The site on this 3'-5' exonuclease from Betaproteobacteria poses a mixed chemical problem. Aromatic and aliphatic side chains lie among acidic and basic ones, so a binder must cover greasy surface while giving the nearby charges a partner or access to water.

Target: MSETGAPLLIIDVEATCFEATFLLEQMEIIEVGAAWVNESGKILAERQFFVKPIATPQLSPFCKRLTGVSQENVDEALPWALAIKRLEEFARVYGTVNSRWGSWGEYDRKQIALDCSRHAVGNPLRLLAHVNLKARFAKERKIKQVGMIGALRIIGYEHIGDHHRALPDVRNIAKILPFCGRV

Starting minibinder, 65 residues: MLSIYVHLFFRDNVDQPDNPEIVDDFRDYLIEHYGDTPEVRDLMAGVPGSVAAELKDYSAAYLRR

All structures here are computed models, and the binding outcomes are predictions drawn from them.

At the start, binder helix 1 lies against target Phe22, Phe62 and Leu66, helix 2 offers acidic side chains to target Lys144, and helix 4 meets the loop carrying target Phe22. Each step alters the parent, meaning the best design so far.

## Step 1: Two phenyl rings

The His7Phe + Val14Phe variant is set against the parent, and its predicted binding is weaker. In the parent, His7 of helix 1 sits among target Cys17, Phe22, Phe62 and Leu66, while Val14, in the following loop, meets target Phe22, Leu24, Tyr107 and Lys110. The variant cannot be placed reliably. A ring may be too bulky for the valine's place, though the pair does not isolate that effect. The parent stays.

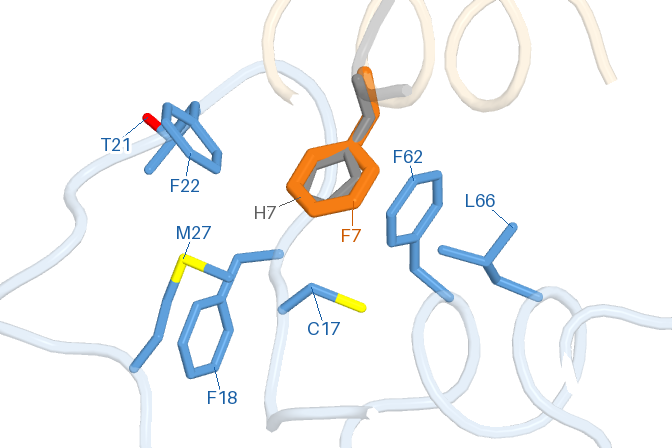
His7Phe, with the old side chain gray, the new one orange, and target residues including Phe22, Phe62 and Leu66 blue. The close-ups each come from a single predicted structure, whose polar contacts are dashed; the description keeps to bonds found in a majority of the models.

## Step 2: Charges on helices 1 and 2

For Arg11Tyr + Asp25Gln, the predicted binding outlook is strongly negative. Binder Arg11 forms a salt bridge with target Glu14 and rests on target Phe22 and Tyr107; binder Asp25 pairs with target Lys144. Neutral replacements can form neither salt bridge, which may be why no dependable complex emerges. Both are discarded.

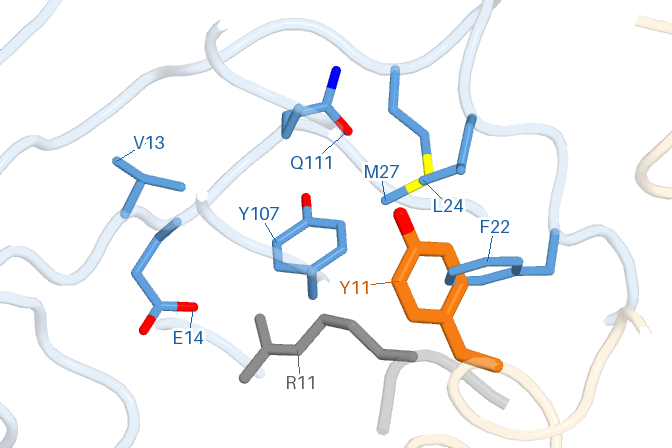
Arg11Tyr, overlaid on the parent's pose, near target Glu14, Phe22 and Tyr107.

## Step 3: Helix 2 and the C-terminus

The binder bearing Glu32Ser + Arg65Lys is predicted to engage the target about as tightly as the parent does. Binder Glu32 touches target Val146 and makes a backbone hydrogen bond to target Arg153, and the binder's terminal Arg65 pairs with target Glu25. Serine and lysine only graze the target, suggesting that the original contacts add little net benefit. The parent is retained.

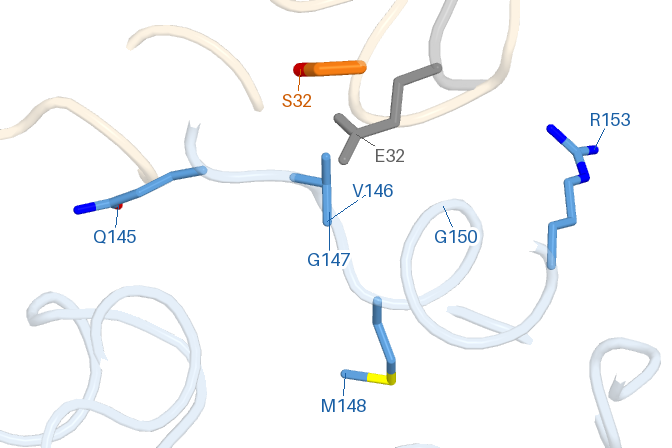
Glu32Ser beside target Gln145, Val146 and Arg153.

## Step 4: An amide and a leucine

Predicted affinity after Val14Asn + Arg65Leu is sharply reduced, and the pair is dropped. The model finds no convincing placement. Leucine cannot pair with target Glu25, but step 3 loses that bridge without evident cost. Suspicion therefore falls on binder Asn14, whose amide would have to shed water to sit against target Phe22 and Leu24.

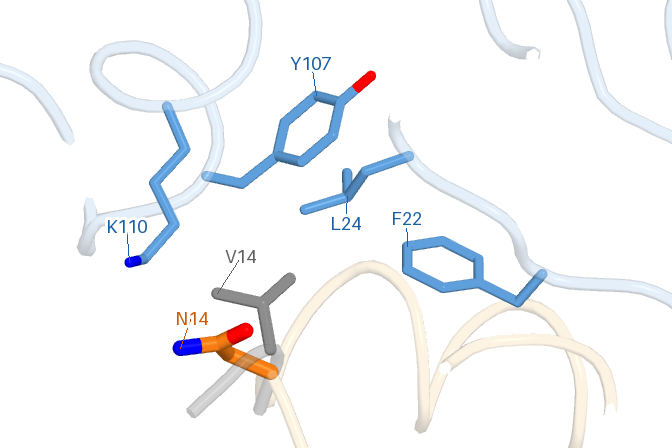
Val14Asn, overlaid on the parent's pose, among target Phe22, Leu24, Tyr107 and Lys110.

## Step 5: Longer side chains at 14 and 61

Compared with the parent, Val14Arg + Ala61Leu is predicted to bind far less well. Arginine brings length and charge to the valine's niche beside target Lys110. Leucine enlarges a helix 4 residue that only brushes target residues 20 to 23. Repulsion or crowding could be responsible, but the variant's position is too uncertain to tell. Neither is kept.

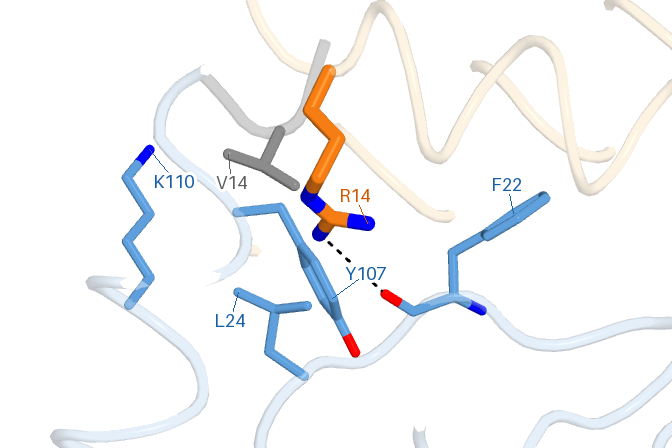
Val14Arg with target Phe22, Leu24, Tyr107 and Lys110.

## Step 6: Similar chemistry, larger size

The computed outlook for Leu8Phe + Asp15Glu is strongly unfavorable. Leu8 of helix 1 nestles against target Leu66 and His164, and the binder's loop residue Asp15 pairs with target Lys110. Both substitutions preserve chemical class, yet no trustworthy complex results, so size or shape probably matters at one or both positions. The parent stands.

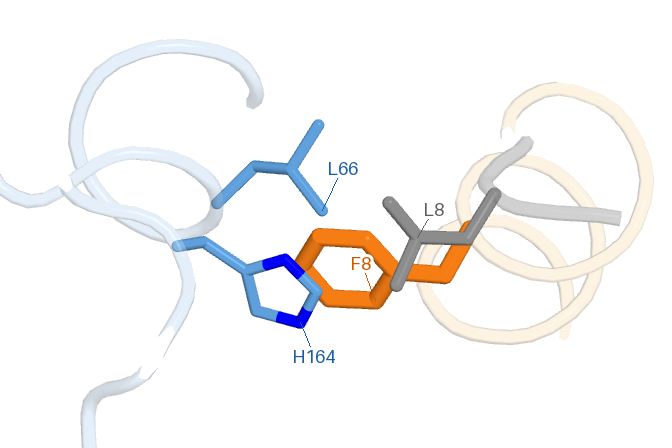
Leu8Phe beside target Leu66 and His164.

## Step 7: Two positions on helix 2

With Asp28Gln + His33Phe, the binder is expected to engage the target far more tightly than the parent does. Binder His33 only skims target Ile149, Arg153 and Ile160, whereas Phe33 settles against Ile149, a natural partner for a nonpolar ring. Binder Gln28 gives up the aspartate's bridge to target Lys144 and has no lasting contact.

The binder also shifts. Its Glu21 now pairs with target Lys144, and its Met1 reaches target Phe62 and Arg65. Meanwhile, its Asp15 loses target Lys110 and its Tyr58 leaves target Ala20 and Thr21. Either substitution could drive the gain, and both enter the new parent.

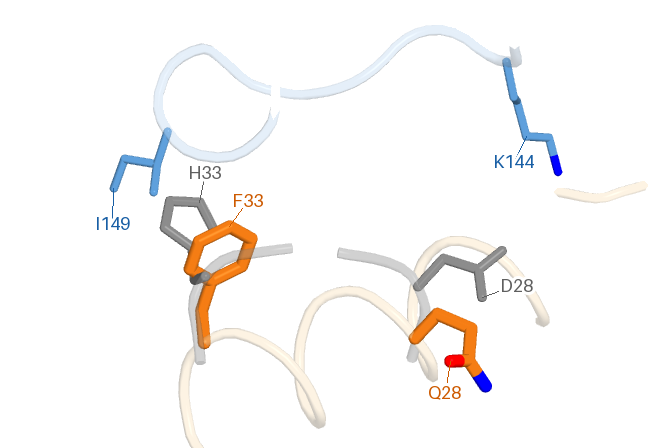
His33Phe and Asp28Gln with target Ile149 and Lys144.

## Step 8: Neighbors on helix 1

Modelled affinity after His7Tyr + Leu8Gln falls steeply. In the parent, His7 now contacts target Cys17, Met27, Phe62 and Leu66, and binder Leu8 still meets target Leu66 and His164. The variant has no well-defined binding mode. Burying a hydroxyl and an amide on this largely nonpolar surface may be costly, and the pair is set aside.

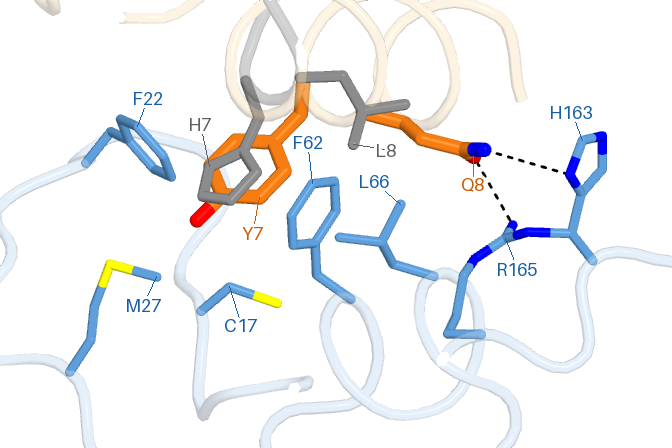
His7Tyr and Leu8Gln near target Cys17, Met27, Phe62 and Leu66.

## Step 9: Charges on helices 1 and 4

Set against the parent, Asp12Thr + Lys56Glu has much poorer predicted binding. Binder Asp12 makes a backbone hydrogen bond to target Lys134, while binder Lys56 hardly reaches target Phe22. These contacts do not explain so large a loss, and the variant yields no reliable structure to inspect. The parent is unchanged.

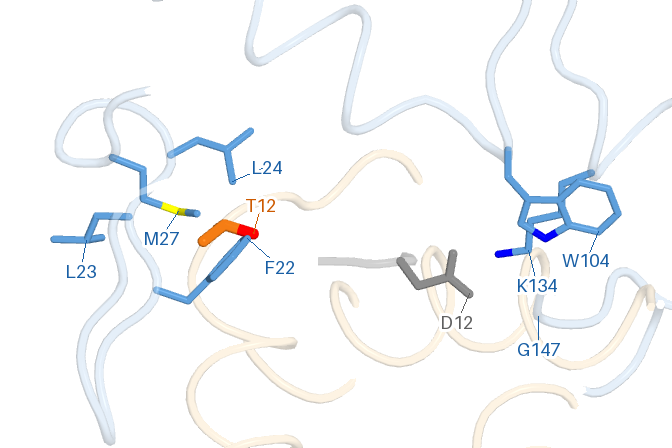
Asp12Thr, overlaid on the parent's pose, with target residues including Trp104 and Lys134.

## Step 10: Two arginines

The predicted outlook for Arg11Lys + Arg64Met is very poor. Binder Arg11 bridges to target Glu14 and leans on target Tyr107; Arg64 of helix 4 hydrogen-bonds to the backbone of target Ala20. Lysine keeps the charge but lacks arginine's flat array of donors, and methionine's side chain donates none. Either loss might account for the uncertain placement, and both arginines stay.

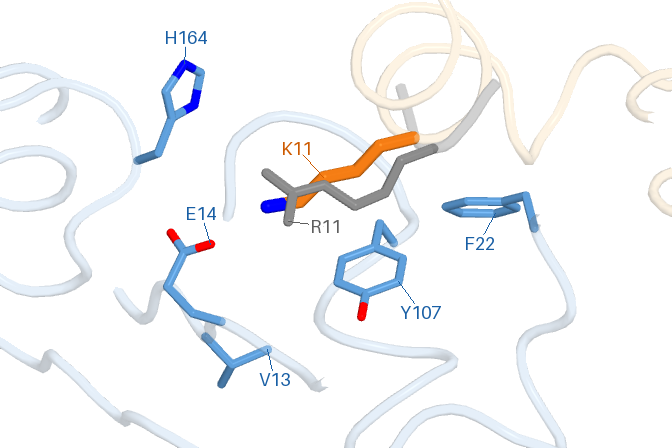
Arg11Lys near target Glu14, Tyr107 and His164.

## Step 11: Positions 3 and 56

The binder carrying Ser3Tyr + Lys56Arg is predicted to hold the target far less tightly than the parent does. Ser3, early in helix 1, hydrogen-bonds to target Glu19. Tyrosine carries its hydroxyl much farther out and plausibly cannot reproduce that bond. Without a credible complex, an effect of arginine near target Phe22 cannot be excluded. Neither goes forward.

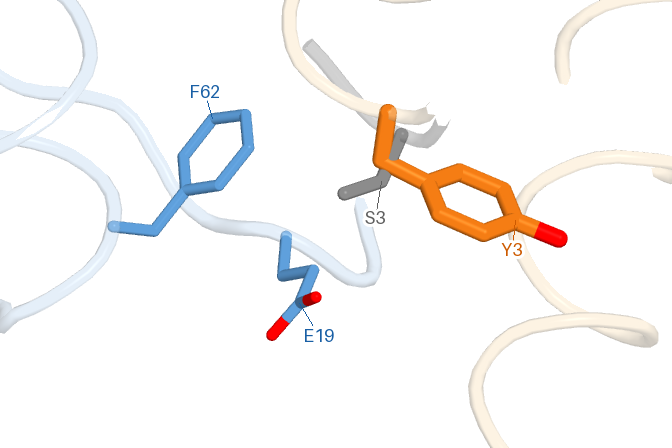
Ser3Tyr beside target Glu19 and Phe62.

## Step 12: Phenylalanines on helix 4

Computed affinity after Tyr58Phe + Leu63Phe is greatly reduced. Binder Tyr58 has no persistent target contact in this parent, and binder Leu63 rests on target Ala20. The variant's placement is unresolved, and the contacts offer little explanation beyond possible crowding at that alanine. The parent remains.

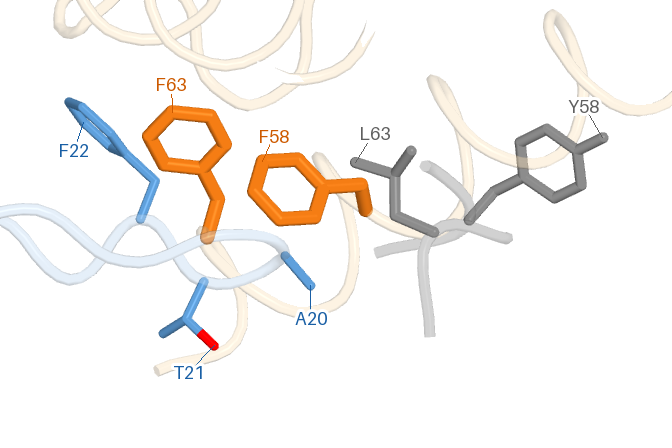
Tyr58Phe and Leu63Phe with target Ala20, Thr21 and Phe22.

## Step 13: A loop and helix 3

Weighed against the parent, Glu21Gly + Pro38Glu is far inferior in predicted binding. Glycine removes the loop's salt bridge to target Lys144, while position 38 in helix 3 makes no stable contact before or after.

The binder shifts, regaining contacts with target Ala20, Phe22 and Arg153, but its Met1 leaves target Phe62 and Arg65 and its Val14 leaves target Leu24. The bridge may help hold the parent's orientation, although both substitutions also alter backbone flexibility. Both are dropped.

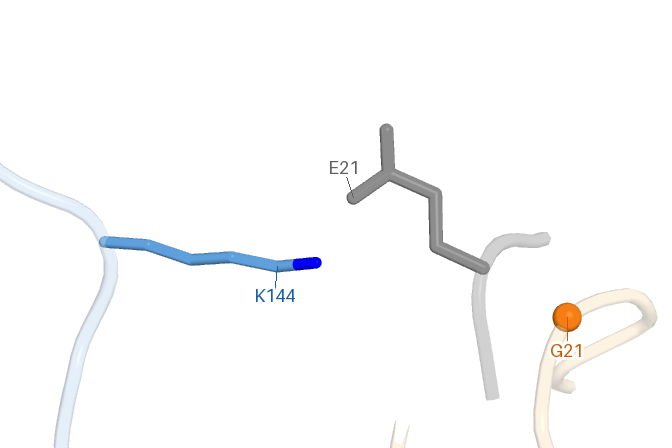
Glu21Gly beside target Lys144.

## Step 14: Aromatics on helices 1 and 4

For His7Phe + Lys56Trp, the predicted binding outlook is positive. Binder Phe7 keeps the histidine's contacts with target Cys17, Met27, Phe62 and Leu66 and adds target Phe22. Binder Trp56 lies against that same ring, which lysine only grazed. Elsewhere, binder Phe10 gains target Leu24, while binder Ile4 and Val14 lose target Leu66 and Glu106, respectively.

Fuller enclosure of target Phe22 is a plausible cause, and the pair becomes part of the parent. His7Phe also appears in step 1, so that loss probably reflects Val14Phe or the earlier pose.

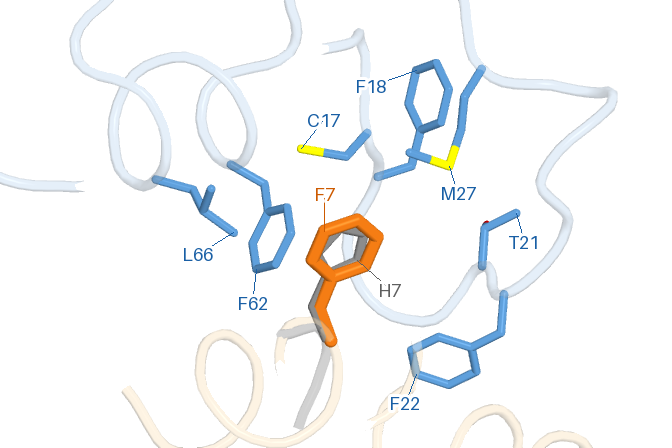
His7Phe among target Cys17, Phe22, Met27, Phe62 and Leu66.

## Step 15: Rings one turn apart

The binder bearing Phe7Trp + Arg11Tyr is expected to engage the target much less tightly than the parent does. Trp7 touches the same target residues as phenylalanine. Tyr11 lies against target Phe22 and Tyr107 but forfeits the salt bridge to target Glu14 and the hydrogen bond to target His164.

Binder residues 14 to 16 gain contacts, while its Val6 and Phe10 lose target Phe22 and its Phe10 also loses target Leu24. The missing arginine fits steps 2 and 10 as a cause, though tryptophan's bulk may contribute. The parent is kept.

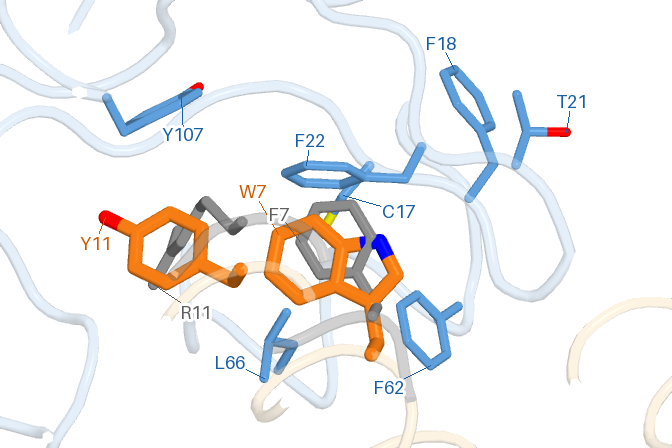
Phe7Trp and Arg11Tyr with target Phe22, Phe62, Leu66 and Tyr107.

## What the target asks of a binder

The best design carries His7Phe + Asp28Gln + His33Phe + Lys56Trp and is predicted to bind far better than the starting one.

Final sequence: MLSIYVFLFFRDNVDQPDNPEIVDDFRQYLIEFYGDTPEVRDLMAGVPGSVAAELWDYSAAYLRR

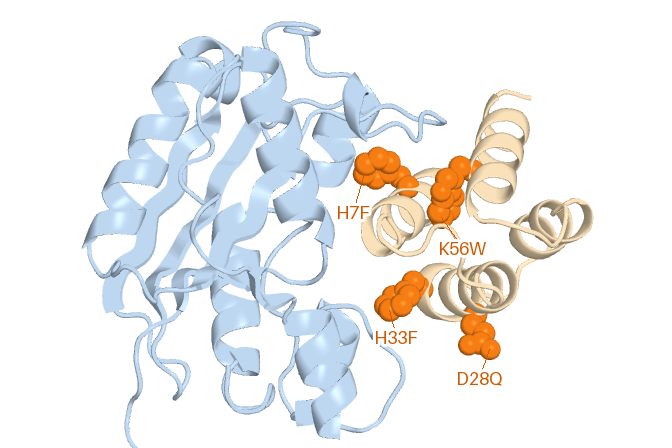
The final complex, with the target pale blue, the binder pale orange, and side chains that differ from the start as orange spheres.

The predictions favor a nonpolar enclosure for target Phe22, built from binder Val6, Phe7, Phe10 and Trp56, with Phe7 also reaching target Phe62 and Leu66. They favor aliphatic residues at binder positions 8 and 14, and Phe33 against target Ile149, tested only alongside Gln28.

Around this packing, the preferred design keeps well-matched polar partners: arginine at 11 for target Glu14, a small hydroxyl at 3 for target Glu19, acids at 21 and 25 for target Lys144, and arginine at 64 for the backbone of target Ala20.

The models disfavor variants that replace binder Arg11, put bulky or polar groups at 8 or 14, enlarge Ser3, or remove the acid at 21 or 25. Because every substitution comes with a partner, these position-by-position preferences remain inferences.